# Fitting an Antibody to a DUF2007 Domain

A lone tryptophan sits on a strand at the binding site of our target, a DUF2007 domain-containing protein from a Flavobacteriales bacterium. Neighbouring strands, loops and helices complete the site. The binder is an antibody Fv, numbered sequentially along each chain.

Target: MERNWDKIFVSENPNLVDLFIQLLEEKNIKSVAINKKDSSYTIFGNIELYVKNTDMEKSKEIIDIYHEQNS

Starting design: VH: EVHLVESGGALVKPGGSLKLSCAASGFPKYFSEMSWVRQTPDKRLEWVATILYFASSAYYPDSVKGQFTISRDNAKNTLYLQMSSLKSEDTAMYYCSIRYYSDSTYWGQGTSVTVSS VL: DVLMTQTPLSLPVSLGDQASISCKSSQSVVDFFGNTLLEWYLQKPGQSPKLLVYKASNLASGVPDRFSGSGSGTDFTLKISRVEAEDLGTYYCFQHLDDSSAFGGGTKLEIK

The predicted pose of the binder on its target:
Amino acid sequence: MERNWDKIFVSENPNLVDLFIQLLEEKNIKSVAINKKDSSYTIFGNIELYVKNTDMEKSKEIIDIYHEQNS
Amino acid sequence: EVHLVESGGALVKPGGSLKLSCAASGFPKYFSEMSWVRQTPDKRLEWVATILYFASSAYYPDSVKGQFTISRDNAKNTLYLQMSSLKSEDTAMYYCSIRYYSDSTYWGQGTSVTVSS
Amino acid sequence: DVLMTQTPLSLPVSLGDQASISCKSSQSVVDFFGNTLLEWYLQKPGQSPKLLVYKASNLASGVPDRFSGSGSGTDFTLKISRVEAEDLGTYYCFQHLDDSSAFGGGTKLEIK
């Protein structure tokens, strides 16, 4: 399944992933979240957030602004 | 610019323990993965641990699983490697590295660990 | 763990020669979206490794275009079209798919 998507963010915190999905959506950037579980009895796995390669630079800017504001 | 400075390397006896630190400084916009990589005297590079910035998940190769523990303090931008039950094969230069998205990595200069009886 | 096999171990060249280095993985290093998570590093004597190529074929910032990476799945190649003195050192391939990472054994590029 070749869709030219690249990983921009990984977290076990679904609220933080949802926040970035919303921030990207505000800038008309489509994203895909994939929850990677590592055990059948684990409540959380890592959630990987992807955007299209053509949106990578704009998406990095959005994430970097978040880090500057929350550092 | 991002600067990584490793510290804590020492000469230790077999069975000993050691804690390495990596201080990140500068004004990075973002980083997601921090790792420890060691270089043994024969110049082989070995990945030994990775920890994610926004998650508590840590990953290790089989060779150090149960022996090494990676951790981080996000408020101090500091990465740690707790090593226990050290053996002569753990003798190496230990590098700290950060992956910034898919296209950039940053490396420190390394800190030397020697395990010798 | 994924085994990375790099050949040759030593590659003597004259300046201006073409050089080619092979890396093979014991498993595919392609993620769900088709990204090939294979990198090439150069380590010069006394220095830390420096990223040359990411995702098998993309040059990192500042890397001259005489370097090229190719391959997919499990077989990868790094080529240098015309070796310069600054290219000498040890080259490593590196895979970082999912929760696993591994380096190849290294290839020392040196003058005949």

All structures and binding outcomes here are computed, and none has been measured. Each step modifies the running best, initially the starting design, and is compared with it.

## Step 1: Heavy-chain Y53Q

Provided heavy-chain Y53Q is present, the binder's hold on the target is predicted to tighten greatly. Neither tyrosine nor glutamine makes a steady target contact from this CDR-H2 position. However, neighbouring Phe54 gains a backbone-to-backbone hydrogen bond with target Glu12, so the benefit may come from how the loop settles. Gln53 is carried forward.

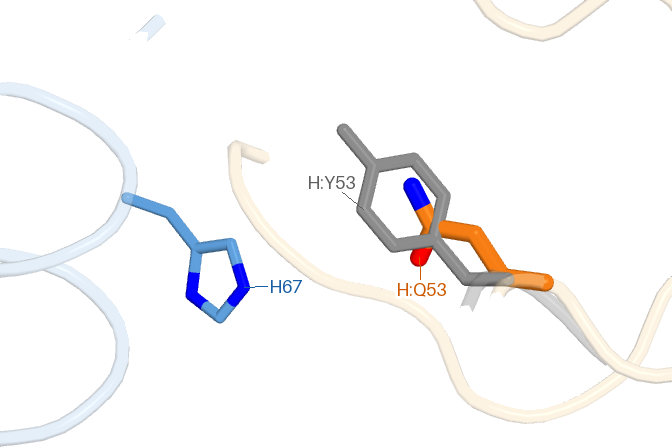
Heavy-chain Y53Q near target His67, with the old side chain gray, the new one orange and target residues blue. The close-ups each come from a single predicted structure, whose polar contacts are dashed; the text counts only contacts that most of the models share.

## Step 2: Heavy-chain S102W

Our model suggests that heavy-chain S102W severely hinders recognition of the target. The CDR-H3 serine only grazes target Met56, and with tryptophan no reliable binding arrangement emerges. The large indole ring probably does not fit. Ser102 stays.

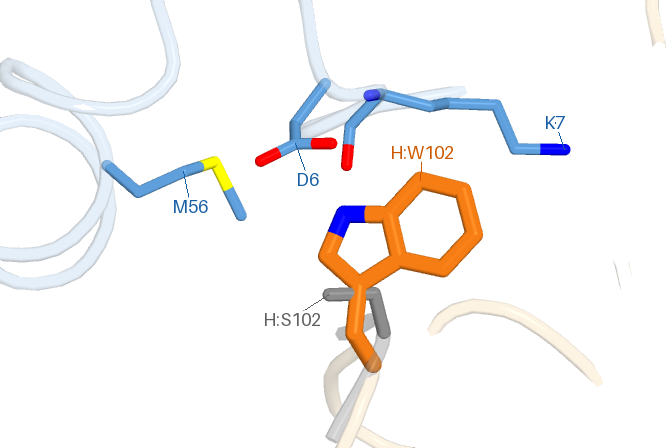
Heavy-chain S102W overlaid on the earlier pose, beside target Asp6, Lys7 and Met56.

## Step 3: Light-chain N35S

With light-chain N35S in place, the target is predicted to be engaged about as well as by the running best. Asparagine and serine both hydrogen-bond from CDR-L1 to the backbone of target Trp5, so either small polar group seems adequate. Asn35 stays.

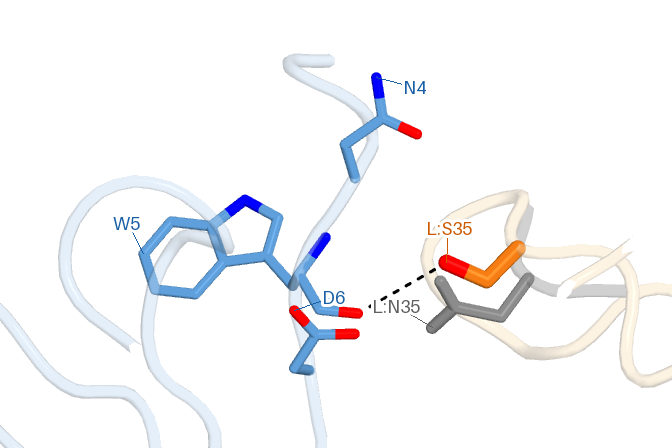
Light-chain N35S beside target Asn4, Trp5 and Asp6.

## Step 4: Heavy-chain F54E and S56T

In terms of predicted binding, heavy-chain F54E with S56T falls far behind the running best. In CDR-H2, Phe54 lies against target Phe9, Ser11 and His67, while Ser56 hydrogen-bonds to target Glu12. Neither replacement keeps a steady contact, and the binder shifts position. Putting a charge where a ring packed is a plausible cause, though the substitutions are not separated. Both are dropped.

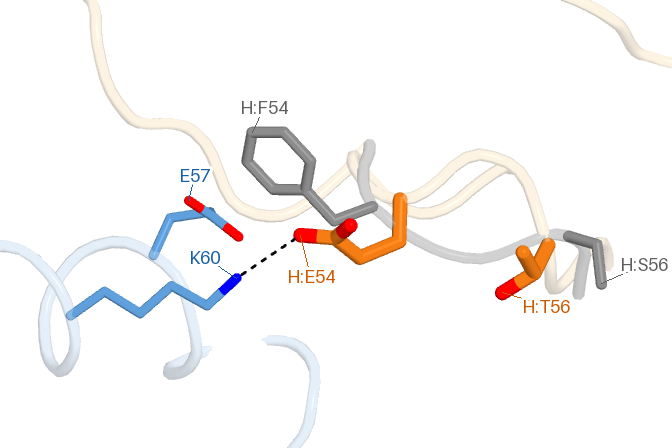
Heavy-chain F54E and S56T, with the old binder overlaid on the new pose and target Glu57 and Lys60 drawn.

## Step 5: Heavy-chain Y101G

Provided heavy-chain Y101G is present, the binder's hold is expected to loosen sharply. This CDR-H3 tyrosine packs against target Ile8, Met56, Lys60 and Asp64, hydrogen-bonding to Asp64 and the Lys60 backbone. Glycine offers neither ring nor hydroxyl and makes the loop more flexible, which may explain why the model cannot place the binder confidently. Tyr101 stays.

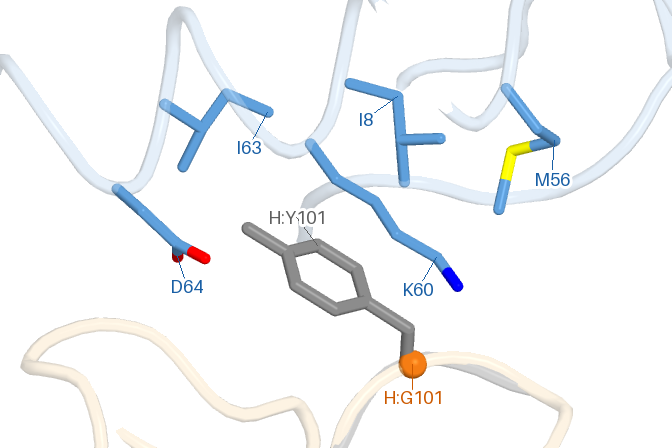
Heavy-chain Y101G overlaid on the earlier pose, among target Ile8, Met56, Lys60, Ile63 and Asp64.

## Step 6: Heavy-chain L52Y and F54Y

Our model suggests that heavy-chain L52Y with F54Y enhances recognition of the target. In CDR-H2, Tyr52 keeps leucine's contact with target Val10 but not with Asn46, which also loses its hydrogen bond to heavy-chain Ser57. Tyr54 retains the ring packing, reaches target Leu16 and trades a backbone hydrogen bond to Ser11 for a hydrogen bond to His67. Its hydroxyl may help, but the credit belongs to the pair, and both are carried forward.

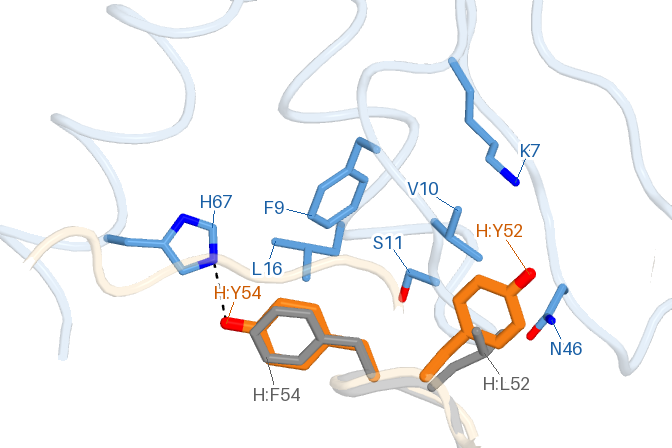
Heavy-chain L52Y and F54Y near target Phe9, Val10, Leu16, Asn46 and His67.

## Step 7: Heavy-chain Y101R, S102G, D103T and light-chain F33V

With heavy-chain Y101R, S102G and D103T and light-chain F33V in place, predicted engagement is far worse than for the running best. CDR-H3 gives up the Tyr101 ring, Ser102's hydrogen bond to target Asp6 and Asp103's salt bridge to target Lys60. CDR-L1 loses the phenyl ring resting on target Trp5, Val32, Ile34 and Tyr50. No dependable pose remains, and we cannot single out one cause. None is kept.

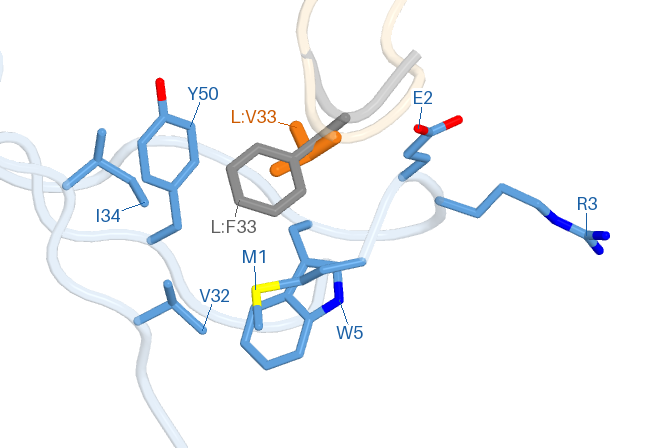
Light-chain F33V beside target Trp5, Val32, Ile34 and Tyr50.

## Step 8: Heavy-chain S32E, E33S, S102I and light-chain H96N

In terms of predicted binding, heavy-chain S32E, E33S and S102I with light-chain H96N improve on the running best. In CDR-H1, the salt bridge to target Lys7 passes from position 33 to Glu32, which also packs against target Val10. In CDR-H3, Ile102 replaces serine's hydrogen bond with packing against target Asp6, Lys7 and Met56. Position 96 in CDR-L3 has no steady contact either way. The added packing plausibly outweighs losses elsewhere, including heavy-chain Tyr30's hydrogen bond to the Val10 backbone. All four are carried forward.

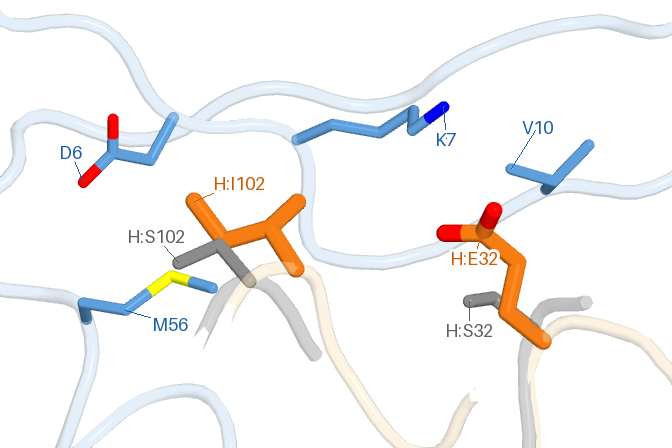
Heavy-chain S102I and S32E with target Asp6, Lys7, Val10 and Met56.

## Step 9: Heavy-chain E32M and light-chain D99Q

Provided heavy-chain E32M and light-chain D99Q are present, the predicted hold loosens greatly. The model finds no convincing pose. Methionine cannot form Glu32's salt bridge with target Lys7, whereas Asp99 in CDR-L3 only brushes target Asn46. The lost charge pair is therefore the likelier cause. Both are dropped.

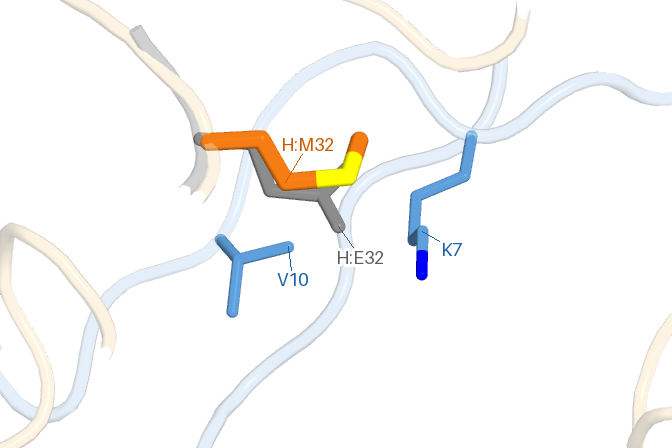
Heavy-chain E32M overlaid on the earlier pose, beside target Lys7 and Val10.

## Step 10: Light-chain V29I, F32Y, T36N and S101H

Our model suggests that light-chain V29I, F32Y, T36N and S101H together have little effect on recognition. In CDR-L1, Tyr32 rests on target Ile34 as phenylalanine does, so either ring appears to serve. The other three positions make no steady target contact before or after. The running best stands.

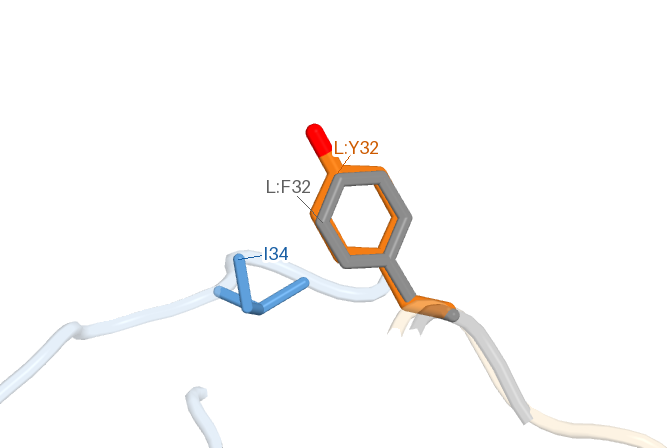
Light-chain F32Y beside target Ile34.

## Step 11: Heavy-chain Y101D

With heavy-chain Y101D in place, the target is predicted to be engaged far worse than by the running best. Tyrosine spans target Ile8 and the helical residues Met56, Lys60, Ile63 and Asp64. Aspartate reaches only Lys60, loses both hydrogen bonds and brings negative charge toward an acidic neighbour. Together with step 5, this suggests the site needs the ring's broad surface. Tyr101 stays.

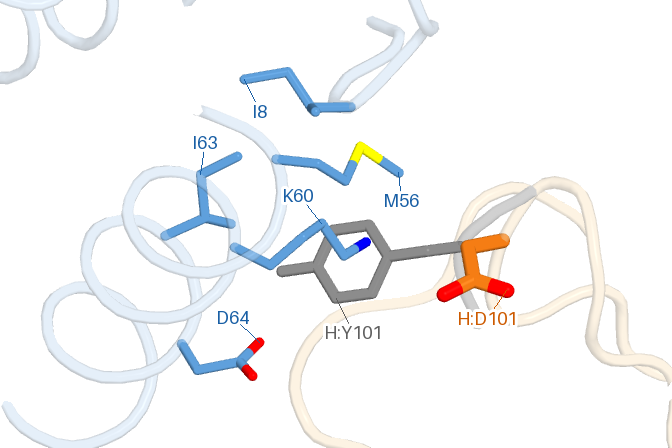
Heavy-chain Y101D among target Ile8, Met56, Lys60, Ile63 and Asp64.

## Step 12: Heavy-chain Y30L and I102V

In terms of predicted binding, heavy-chain Y30L with I102V is a large setback. In CDR-H1, Leu30 still meets tyrosine's partners, target Phe9, Ile63 and His67, but the shorter Val102 only skims target Asp6 and Met56. Heavy-chain Tyr100 and Tyr101 stop packing against target Asp64, and Tyr101 loses its bond to the Lys60 backbone. The smaller side chains may leave CDR-H3 poorly seated. Neither is kept.

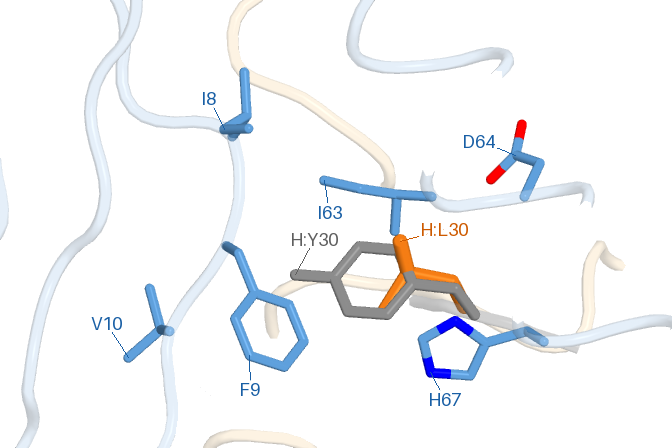
Heavy-chain Y30L near target Phe9, Ile63 and His67.

## Step 13: Heavy-chain Y101E, I102W and light-chain D31V, D98W

Provided heavy-chain Y101E and I102W and light-chain D31V and D98W are present, the hold is expected to weaken drastically. No credible pose is found. The CDR-H3 changes echo steps 11 and 2, with an acid at 101 and a bulky ring at 102. CDR-L3 also forfeits Asp98's salt bridge to target Lys36, while Asp31 in CDR-L1 has only a faint contact with target Tyr50 to lose. Several causes are possible, and all four are dropped.

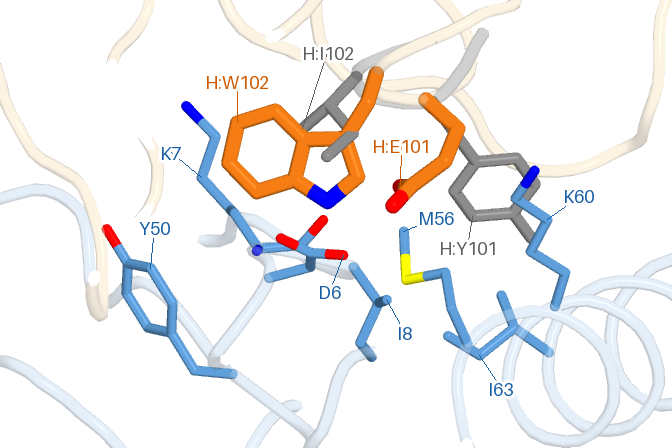
Heavy-chain Y101E and I102W overlaid on the earlier pose, near target Lys7, Ile8, Met56 and Lys60.

## Step 14: Heavy-chain Y52E, Q53R, I102S and light-chain F32Y

Our model suggests that heavy-chain Y52E, Q53R and I102S with light-chain F32Y hinder recognition. Glu52 gives up firm packing on target Val10, and Ser102 keeps only a glancing contact with target Met56. Arg53 just reaches target His67, while light-chain Tyr32 retains target Ile34 and adds Met1. Thinner packing at 52 and 102 is a reasonable explanation. None is kept.

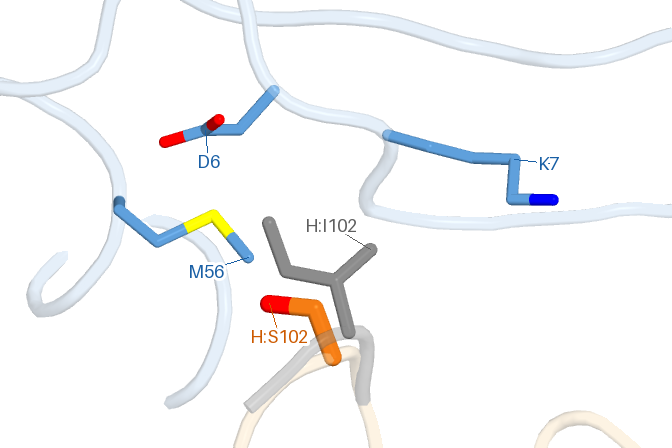
Heavy-chain I102S beside target Asp6, Lys7 and Met56.

## Step 15: Heavy-chain P28Y, Y54L, Y101E and light-chain D31V

With heavy-chain P28Y, Y54L and Y101E and light-chain D31V in place, modelled engagement is far poorer than for the running best. Pro28 in CDR-H1 and light-chain Asp31 touch the target only lightly, but Tyr54 and Tyr101 both pack widely and form hydrogen bonds. Removing both rings probably explains why no trustworthy pose emerges. The running best stands.

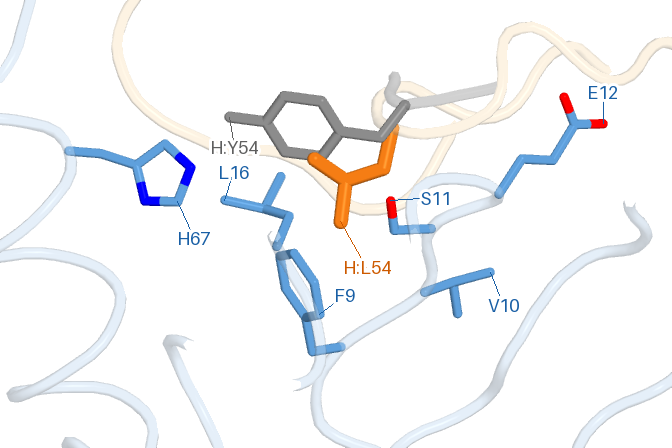
Heavy-chain Y54L overlaid on the earlier pose, near target Phe9, Ser11, Leu16 and His67.

## Step 16: Heavy-chain S56D and Y59V

In terms of predicted binding, heavy-chain S56D with Y59V is neither a gain nor a loss. In CDR-H2, Asp56 keeps the backbone hydrogen bond to target Glu12 but exchanges serine's other bond for a nearby like charge. Val59 loses a marginal contact with target Asn46. These contacts do not explain why the repulsion is tolerated. Neither is kept.

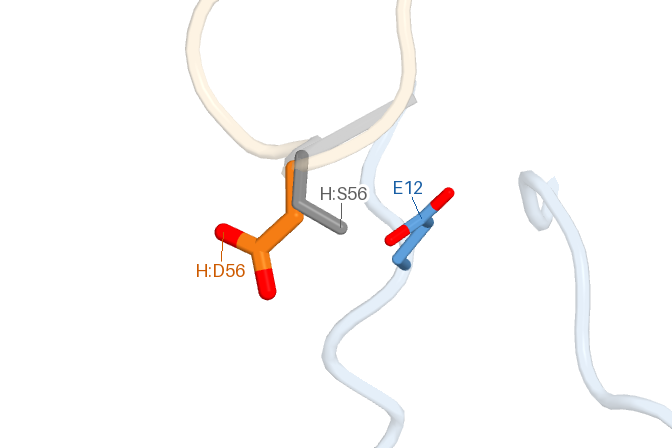
Heavy-chain S56D beside target Glu12.

## Step 17: Heavy-chain Y54F, S56T, Y100M and light-chain N35R

Provided heavy-chain Y54F, S56T and Y100M and light-chain N35R are present, the predicted hold loosens greatly. Phe54 keeps its packing but cannot hydrogen-bond to target His67, and Thr56 preserves both bonds to target Glu12. In CDR-H3, Met100 loses tyrosine's packing and hydrogen bond with target Asp64. Arg35 packs against target Trp5 and Tyr50 but loses the Trp5 backbone bond and approaches the like-charged Lys7. Lost hydrogen bonds and repulsion may both contribute. All four are dropped.

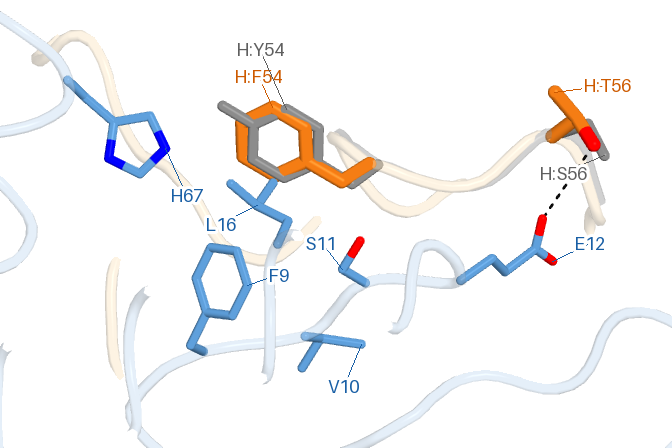
Heavy-chain Y54F and S56T near target Phe9, Glu12, Leu16 and His67.

## Step 18: Heavy-chain Y30L and I102L

Our model suggests that heavy-chain Y30L with I102L strongly hinders recognition. Leu30 again keeps tyrosine's partners, and Leu102 packs against target Asp6 and Met56 but misses Lys7. As in step 12, heavy-chain Tyr100 and Tyr101 lose contacts along the target helix. The shared Y30L is a suspect, but isoleucine's particular shape could matter too. Neither is kept.

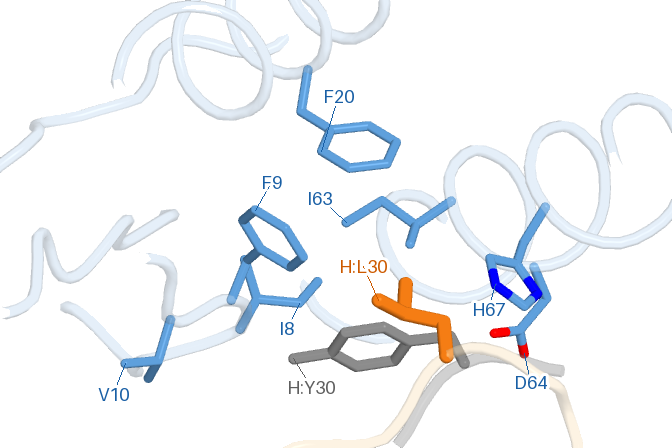
Heavy-chain Y30L among target Phe9, Phe20, Ile63 and His67.

## What this target wants

The best design comes from step 8 and is predicted to bind far better than the start, with a confidently modelled interface. It carries heavy-chain S32E, E33S, L52Y, Y53Q, F54Y and S102I, plus light-chain H96N.

Final design: VH: EVHLVESGGALVKPGGSLKLSCAASGFPKYFESMSWVRQTPDKRLEWVATIYQYASSAYYPDSVKGQFTISRDNAKNTLYLQMSSLKSEDTAMYYCSIRYYIDSTYWGQGTSVTVSS VL: DVLMTQTPLSLPVSLGDQASISCKSSQSVVDFFGNTLLEWYLQKPGQSPKLLVYKASNLASGVPDRFSGSGSGTDFTLKISRVEAEDLGTYYCFQNLDDSSAFGGGTKLEIK

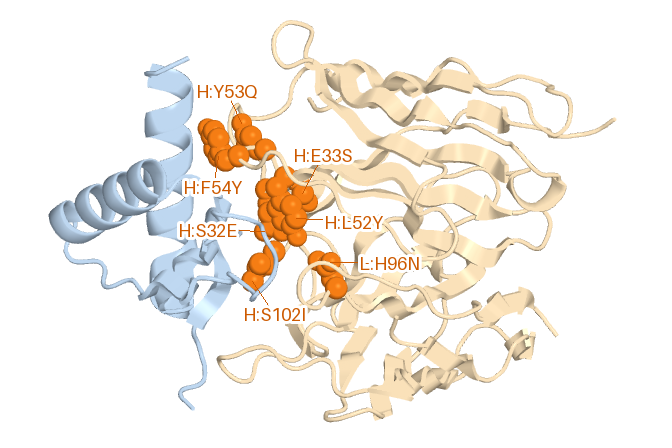
The final complex, with the target pale blue, the binder pale orange and side chains that differ from the start as orange spheres.

The predictions favor aromatic rings along the target's strands and helices, with heavy-chain Tyr101 between Ile8 and Asp64 the best-supported case. Heavy-chain Tyr30 and Tyr54 cover target Phe9 and His67, Tyr52 covers Val10, and Tyr100 bonds to Asp64. Light-chain Phe33 covers target Trp5, although none of these supporting rings is tested alone.

Around them, the predictions favor heavy-chain Gln53 over tyrosine, isoleucine at heavy-chain 102 and a small polar residue at light-chain 35. The preferred design also pairs acids with target lysines: heavy-chain Glu32 with Lys7, heavy-chain Asp103 with Lys60 and light-chain Asp98 with Lys36.

The predictions disfavor glycine or an acid at heavy-chain 101, tryptophan at heavy-chain 102, and combinations that strip away interface rings or salt bridges.